# Mutational analysis of a minibinder against a bacterial DUF6036 domain-containing protein

Target, a DUF6036 domain-containing protein: MDPGPFASALAALSRAEVRYLVVGGVACVLNGFVRTTEDIDLLVDAAPENIRRLLDTLATLGEGHARELCVADFTDEEGAIRLVEDFPIDLFTRMGGKRYADMLRFQKLHPGEAAIPFVDVEGLILLKSASRRPQDQSDVEALRRLRRDG

Starting minibinder: NPLTPKEFIEEMAEKLSKRVFSYPKFLKDFIEQVEKLPEDEEVKEFLKKFEEVLEEKGIDFMIDFIEELIDKAESMSLEEFLEYLRKKLSQ

Co-folded model of the target and the binder:
Amino acid sequence: MDPGPFASALAALSRAEVRYLVVGGVACVLNGFVRTTEDIDLLVDAAPENIRRLLDTLATLGEGHARELCVADFTDEEGAIRLVEDFPIDLFTRMGGKRYADMLRFQKLHPGEAAIPFVDVEGLILLKSASRRPQDQSDVEALRRLRRDG
Amino acid sequence: NPLTPKEFIEEMAEKLSKRVFSYPKFLKDFIEQVEKLPEDEEVKEFLKKFEEVLEEKGIDFMIDFIEELIDKAESMSLEEFLEYLRKKLSQ
């Protein structure tokens, strides 16, 4: 599977050596889970120099709205910072209690213009299993089916 | 003059419509605004549940939820909207 319309933005992040992992819907698609997705979800390393590289790279995209953000905006708290350019980009330093370093063992690389790191099926199940939301529980069941069939 | 629950939701929705939105900052601002609302116990209970949902369910859920609330607020009287909100609390 490929990242579709998001490939250029993700490749830019990889070329800038930003430490990130694609999660959420795009990661599901990269793992072969057929669905539509309209945004990018990224779990990023919270280290200040990494956030600076992230913001510098994102500032070159679209209308450059990332210039409104600074490193201090990225706290060690649950919840995304959402940046809307041609599509939404959600930036997490913590998701379901997990940080970038916690999820590295689930990394896969998608080949292309630049290698795109994403979280595999096991990692996606882990991220969603920490949620009490009924829809995440349903997604876990679907991901487990994908794992069995694939 | 204190904000109505609808005006409060509309102000929060405006923040969500921005090109740059910080969930952690939004949550902090939301908590601060809840402390300023009139002492209507139903409104306060709803907003506390809303805050808990924000912290537990994540930003994708909250965006969808707020968009649903905006749609309902545009089509309902205040009384109908508050009853709708109360039902959502029980889910």
């Amino acid at each position: 599977m490929d990242p579709g319309p998001f490939a250029s933005a993700l490749a830019a992040l990889s070329r800038a050596e930003v430490r990130y992992l694609v999660v959420g819907g795009v990661a599901c698609v990269l793992n072969g889970f057929v669905r539509t997705t309209e945004d990018i979800d990224l779990l990023v390393d919270a280290a200040p120099e990494n956030i600076r590289r992230l913001l510098d790279t994102l500032a070159t995209l679209g209308e450059g709205h990332a210039r409104e953000l600074c490193v201090a905006d990225f706290t060690d708290e649950e919840g995304a910072i959402r940046l809307v350019e041609d599509f939404p980009i959600d930036l997490f330093t913590r998701m379901g209690g997990k940080r970038y370093a916690d999820m590295l063992r689930f990394q896969k690389l998608h080949p292309g213009e630049a290698a795109i790191p994403f979280v595999d099926v096991e990692g996606l199940i882990l991220l969603k299993s920490a949620s009490r939301r009924p829809q995440d529980q349903s997604d876990v069941e679907a991901l487990r089916r994908l794992r069995r069939d694939g | 003059n204190p904000l109505t629950p609808k005006e409060f939701i509309e102000e929060m929705a405006e923040k969500l419509s921005k090109r740059v939105f910080s969930y952690p900052k939004f949550l902090k601002d939301f908590i601060e605004q809840v402390e300023k609302l009139p002492e209507d116990e139903e409104v306060k209970e709803f907003l506390k549940k809303f805050e808990e949902v924000l912290e537990e369910k994540g930003i994708d859920f909250m965006i969808d939820f707020i968009e649903e609330l905006i749609d309902k607020a545009e089509s309902m009287s205040l009384e109908e909207f508050l009853e709708y909100l109360r039902k959502k609390l029980s889910q």

All structures and binding effects described here are model predictions, not experimental findings.

## Design 1: I59E

Against the target, the I59E variant is predicted to perform on par with the reference, meaning the best design so far, here the starting sequence. Ile59, in the binder's fourth helix, packs against target Phe92. Glutamate gives up this hydrophobic contact and brings a negative charge near target Asp90. Both changes look unfavorable, so the even result suggests that this position contributes little in the starting pose. The mutation is not kept.

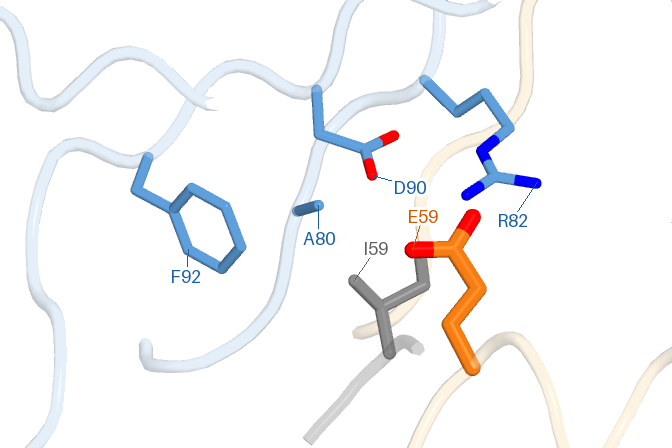
I59E beside target Ala80, Arg82, Asp90 and Phe92, with the old side chain in gray, the new one in orange and target residues in blue. Throughout, dashed lines are the polar contacts of just the one model drawn; a bond that most other predictions lack is treated as absent in the text.

## Design 2: K28R

In terms of predicted binding, K28R makes the binder superior to the reference. Lys28, in the second helix, only grazes Glu77 in a target loop, whereas arginine forms a salt bridge with it. The longer reach and broad guanidinium group of arginine probably suit this carboxylate, outweighing the loss of packing between binder Tyr23 and target Ala80. This design becomes the reference.

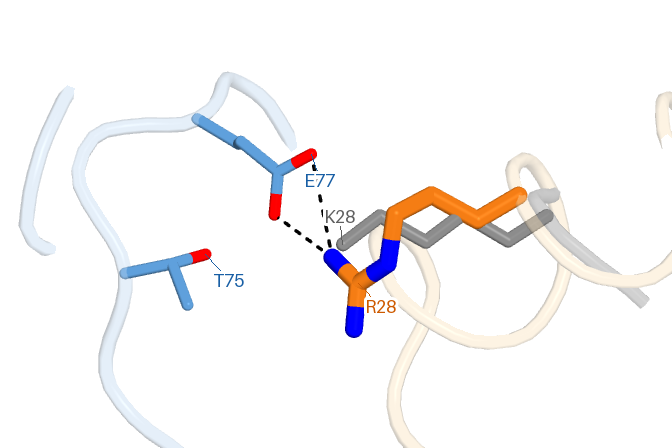
K28R with target Thr75 and Glu77.

## Design 3: P5L

The mutation modeled here is P5L, and it appears to leave binding essentially unaffected. Neither proline nor leucine at this site in the first helix makes lasting contact with the target, so the added hydrophobic surface presumably has no partner. Pro5 stays.

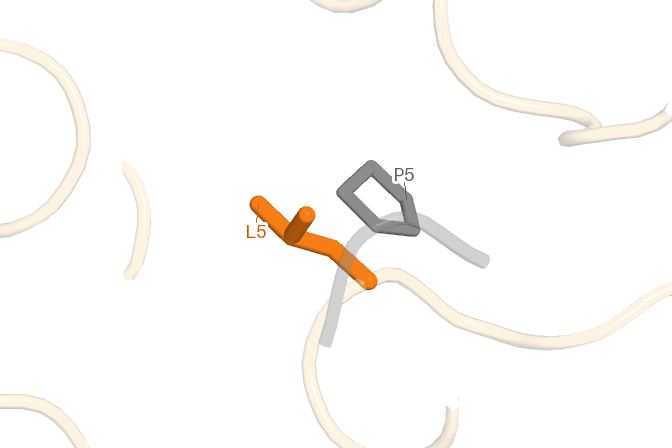
P5L, with no target residue near enough to be shown.

## Design 4: Y23F, P24K and E55T

Once Y23F, P24K and E55T are in the sequence, affinity is expected to be much lower. In the reference, Tyr23 and Pro24 of the second helix lie against a target loop: Tyr23 packs on Gly79 and shares a backbone hydrogen bond with Ala80, while Pro24 rests on Glu77 and Gly79. Glu55, in the third helix, brushes target Arg132.

The variant cannot be placed reliably on the target. Exchanging a compact, rigid proline for a flexible lysine may spoil the fit to the loop, but the three effects cannot be separated. All are discarded.

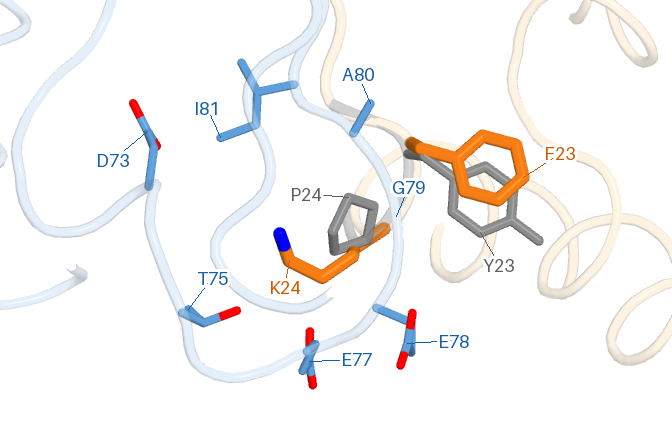
P24K and Y23F beside target Glu77, Glu78, Gly79, Ala80 and their neighbors.

## Design 5: F21L, P24Y and R28D

If the binder is given F21L, P24Y and R28D, it is predicted to bind far worse than the reference. Phe21, in the binder's strand, pairs through its backbone with Arg82 in a target strand, a bond that leucine could in principle retain. Tyrosine adds bulk where Pro24 meets the target loop, and aspartate replaces the salt-bridge partner of target Glu77 with a like charge. No dependable pose emerges to show which matters most, and the reference stands.

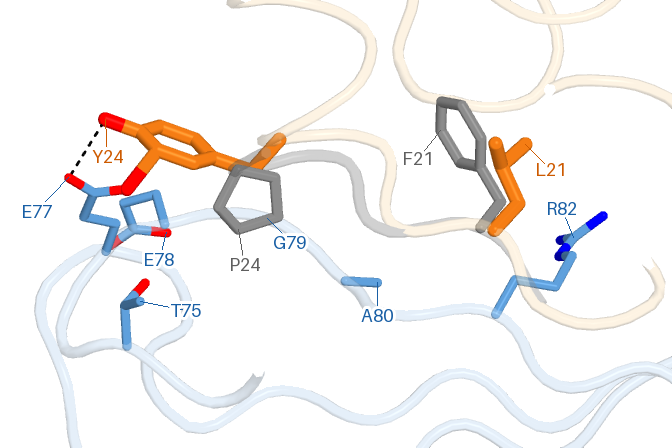
P24Y and F21L with target Glu77, Gly79, Ala80, Arg82 and nearby residues.

## Design 6: R28M

The R28M variant is predicted to perform worse against the target than the reference, and its position on the target is uncertain. Methionine is long and flexible but uncharged, so it cannot keep the salt bridge to target Glu77. Together with the K28R result, this suggests that position 28 needs a positive charge able to reach the carboxylate. Arg28 is retained.

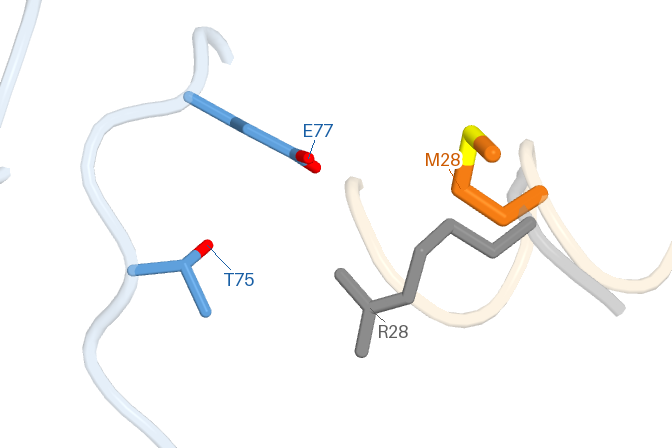
R28M with target Thr75 and Glu77.

## Design 7: P24Y

In terms of modeled binding, P24Y alone makes the binder far inferior to the reference. The packing of Pro24 on target Glu77 and Gly79 gives way to no well-defined complex. Proline restricts the backbone and offers a small ring that can lie close to a glycine, and tyrosine plausibly loses both advantages. This mutation could by itself account for the result of design 5, and it is rejected.

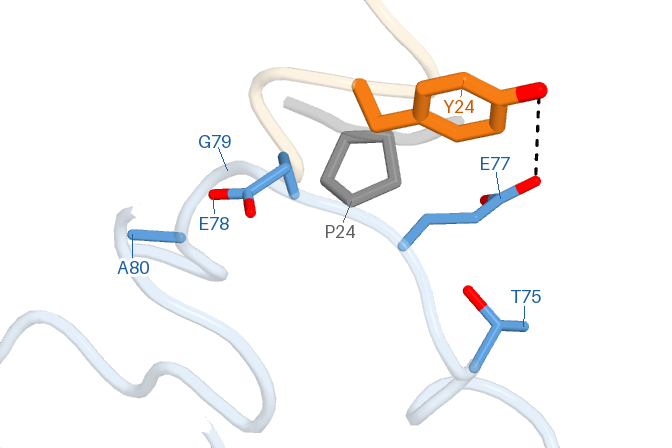
P24Y beside target Thr75, Glu77, Glu78, Gly79 and Ala80.

## Design 8: R19L, P24Y and I63Q

This design models R19L, P24Y and I63Q, which together appear to impair predicted binding severely. Arg19, in the loop before the binder's strand, packs on target His65 and Val84 and shares a backbone hydrogen bond with Val84. Ile63, in the fourth helix, has no persistent target contact in the reference. The variant yields no trustworthy pose, but since P24Y is so damaging alone, little can be inferred about the other two mutations. None is kept.

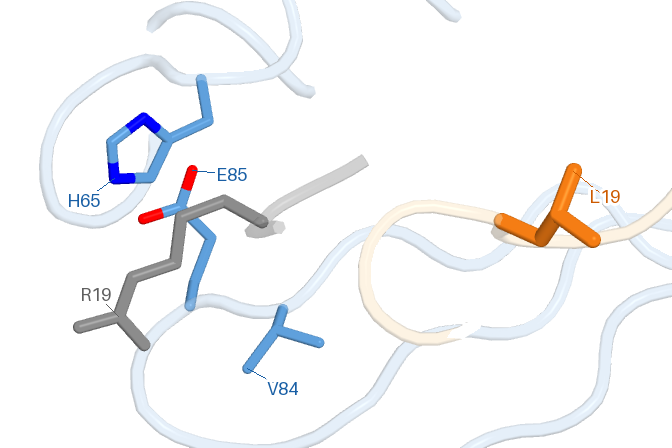
R19L near target His65, Val84 and Glu85, with the variant superimposed on the earlier design's pose.

## Design 9: F21Y, E42S and E55M

With F21Y, E42S and E55M in the sequence, predicted affinity is higher than for the reference. Tyr21 preserves the backbone hydrogen bond to target Arg82 and also packs against that residue, as aromatic rings often do with arginine. Position 42, in the third helix, is out of contact before and after, while Met55 loses the marginal contact of Glu55 with target Arg132.

Elsewhere, binder Tyr23 regains its packing on Ala80 and forms a hydrogen bond to Arg82, and binder Lys57 packs on Arg132. A closer fit around Arg82 is a reasonable explanation, although no single mutation can be credited. All three pass into the new reference.

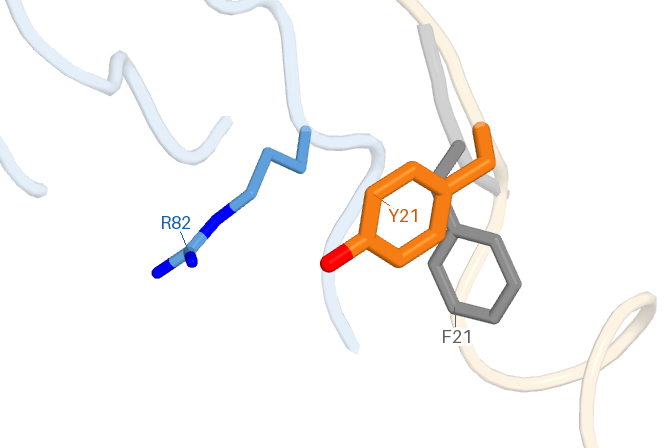
F21Y with target Arg82.

## Design 10: K18E

Given K18E, the binder is expected to bind the target much worse than the reference does. Lys18, in the loop leading to the strand, makes only glancing contact with target Val84, yet the variant has no reliable placement. Charge reversal might matter near an acidic surface, but so slight a contact does not explain the loss. Lys18 remains in the reference.

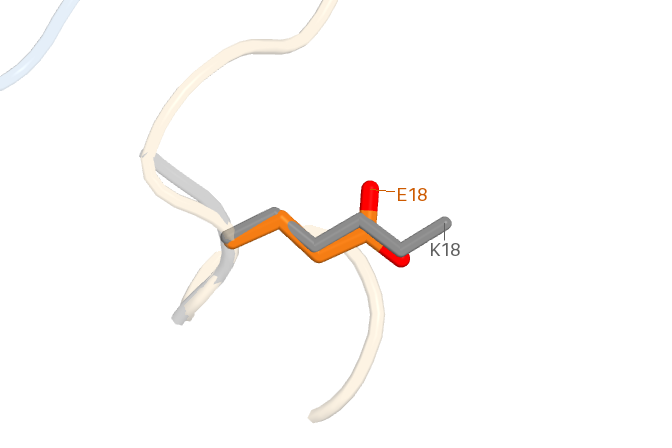
K18E, with no target residue within drawing distance.

## Design 11: Y23F, D60G and E67K

The variant with Y23F, D60G and E67K is computed to perform far worse than the reference. Tyr23 now packs on target Gly79, Ala80 and Arg82 and hydrogen-bonds to the last two. In the fourth helix, Asp60 packs on target Arg133 and Glu67 lightly touches Arg82.

Phenylalanine lacks the tyrosine hydroxyl, glycine tends to destabilize helices, and lysine brings a positive charge toward an arginine. Any of these could contribute, and the complex is too uncertain to distinguish them. The reference is unchanged.

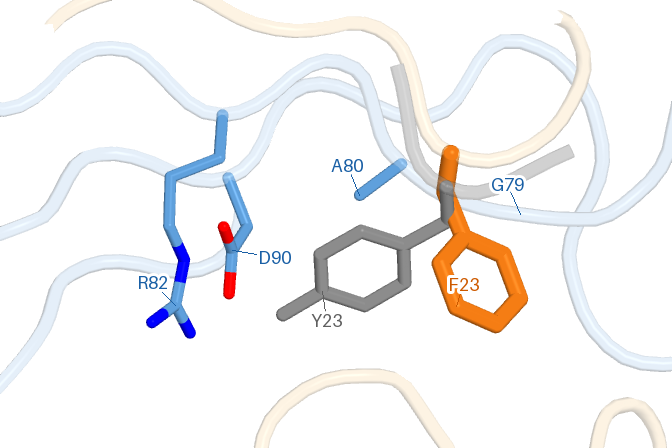
Y23F with target Gly79, Ala80, Arg82 and Asp90.

## Design 12: K18I, R19A and E67F

For predicted target binding, K18I, R19A and E67F make the binder far inferior to the reference. Alanine removes most of the Arg19 side chain, which packs on target His65 and Val84 and hydrogen-bonds to the Val84 backbone. The other mutations put hydrophobic groups at sites that only skim target Val84 and Arg82. Truncating Arg19 is the most obvious suspect, but no convincing pose is obtained and the cause is not isolated. The mutations are dropped.

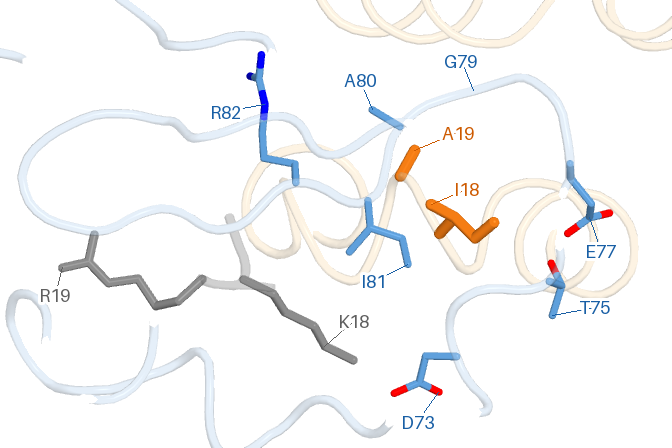
R19A and K18I, with the variant superimposed on the earlier design's pose and target residues including Glu77, Ala80, Ile81 and Arg82.

## Design 13: E67A

Modeled on its own, E67A appears to impair binding. Alanine loses the faint contact of Glu67 with target Arg82, and the interface rearranges. Binder Tyr23 loses its packing on Ala80 and its hydrogen bond to Arg82, and binder Lys57 leaves Arg132. Binder Asp60 gains a salt bridge with Arg82 but approaches the like-charged target Asp39. Glu67 may help indirectly by keeping a negative charge near Arg82, and it is retained.

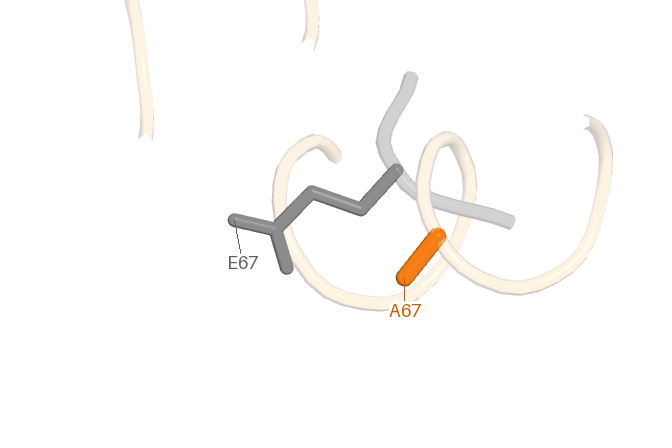
E67A, with the old binder superimposed on the new pose and no target residue close enough to be shown.

## Design 14: P38A

Once P38A is in the sequence, affinity is predicted to be much higher. Position 38, in the second helix, has no lasting target contact as either residue, so the effect is probably indirect. Alanine restores a backbone amide hydrogen and favors helical geometry, which may alter how the helices sit.

Binder Met55 now packs on target Glu78 and binder Ile59 on Arg82. However, binder Asp60 approaches Asp39, and binder Tyr23 loses its packing on Gly79 and Ala80 and its hydrogen bond to Arg82. Similar changes accompany the decline in design 13, so they are unlikely to be decisive, and the contacts only partly explain the gain. This design becomes the reference.

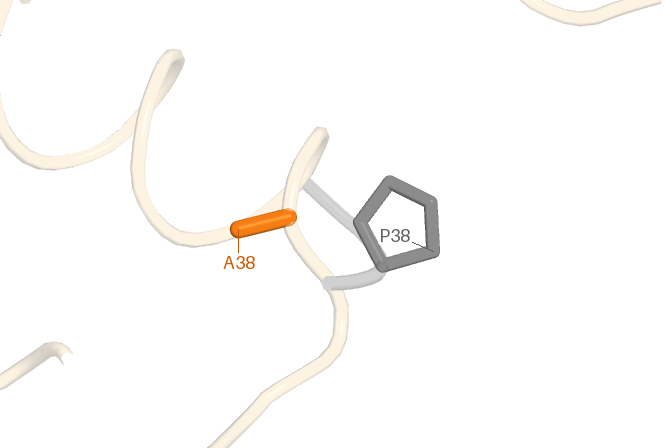
P38A, with the old binder superimposed on the new pose and no target residue near enough to appear.

## Design 15: K18E and M55L

If the binder is given K18E and M55L, it is predicted to bind better than the reference. Glu18 grazes target Val84 just as lysine does, and Leu55 keeps the packing of methionine on target Glu78. Leucine is less flexible and may hold that contact at a lower entropic cost, but the contacts do not explain the gain and neither mutation is isolated here. K18E is strongly unfavorable in design 10, so its effect seems to depend on the surrounding sequence, which now includes Ala38 and Leu55. Both mutations are kept.

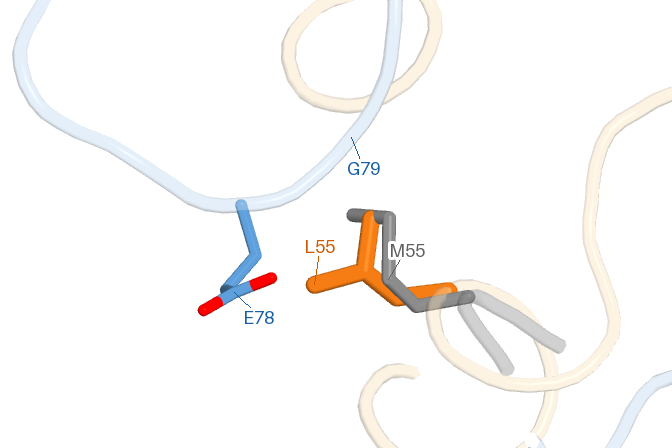
M55L with target Glu78 and Gly79.

## The final design and the target's preferences

Design 15 is the best overall. It carries K18E, F21Y, K28R, P38A, E42S and E55L relative to the start, is predicted to bind far better, and has a confidently modeled interface.

Final sequence: NPLTPKEFIEEMAEKLSERVYSYPKFLRDFIEQVEKLAEDESVKEFLKKFEEVLLEKGIDFMIDFIEELIDKAESMSLEEFLEYLRKKLSQ

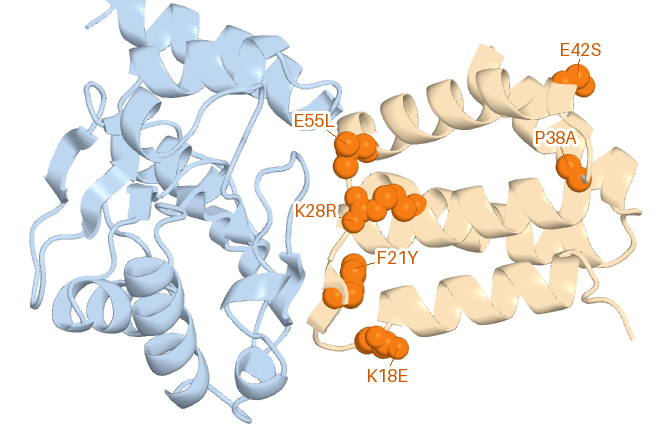
The final complex, with the target in pale blue, the binder in pale orange and side chains that differ from the start as orange spheres.

The predictions favor a binder that follows the target's strand and adjoining loop, with backbone hydrogen bonds from Arg19 to Val84, Tyr21 to Arg82 and Tyr23 to Ala80. Along this segment, the modeled interface uses a long arginine at position 19 against target His65, Val84 and Glu85, hydrophobic Val20 against His65, Glu68 and Leu69, and an aromatic ring at 21 against Arg82. The clearest side-chain preferences are compact proline at 24, against Glu77 and Gly79, and arginine at 28, paired with Glu77.

The later helices add hydrophobic packing, from Leu55 on target Glu78 and Ile59 on Arg82, and acidic partners for the target's arginines, Glu56 for Arg132 and Asp60 for Arg82. The proximity of Asp60 to target Asp39 appears tolerable. Away from the main contacts, alanine is favored over proline at 38, and glutamate over alanine at 67.

The predictions argue against a bulky replacement for Pro24 and against removing the positive charge at 28. Replacing Arg19 or Tyr23 also looks risky, although these are changed only in combinations, and charge reversal at 18 must be judged in the sequence that carries it.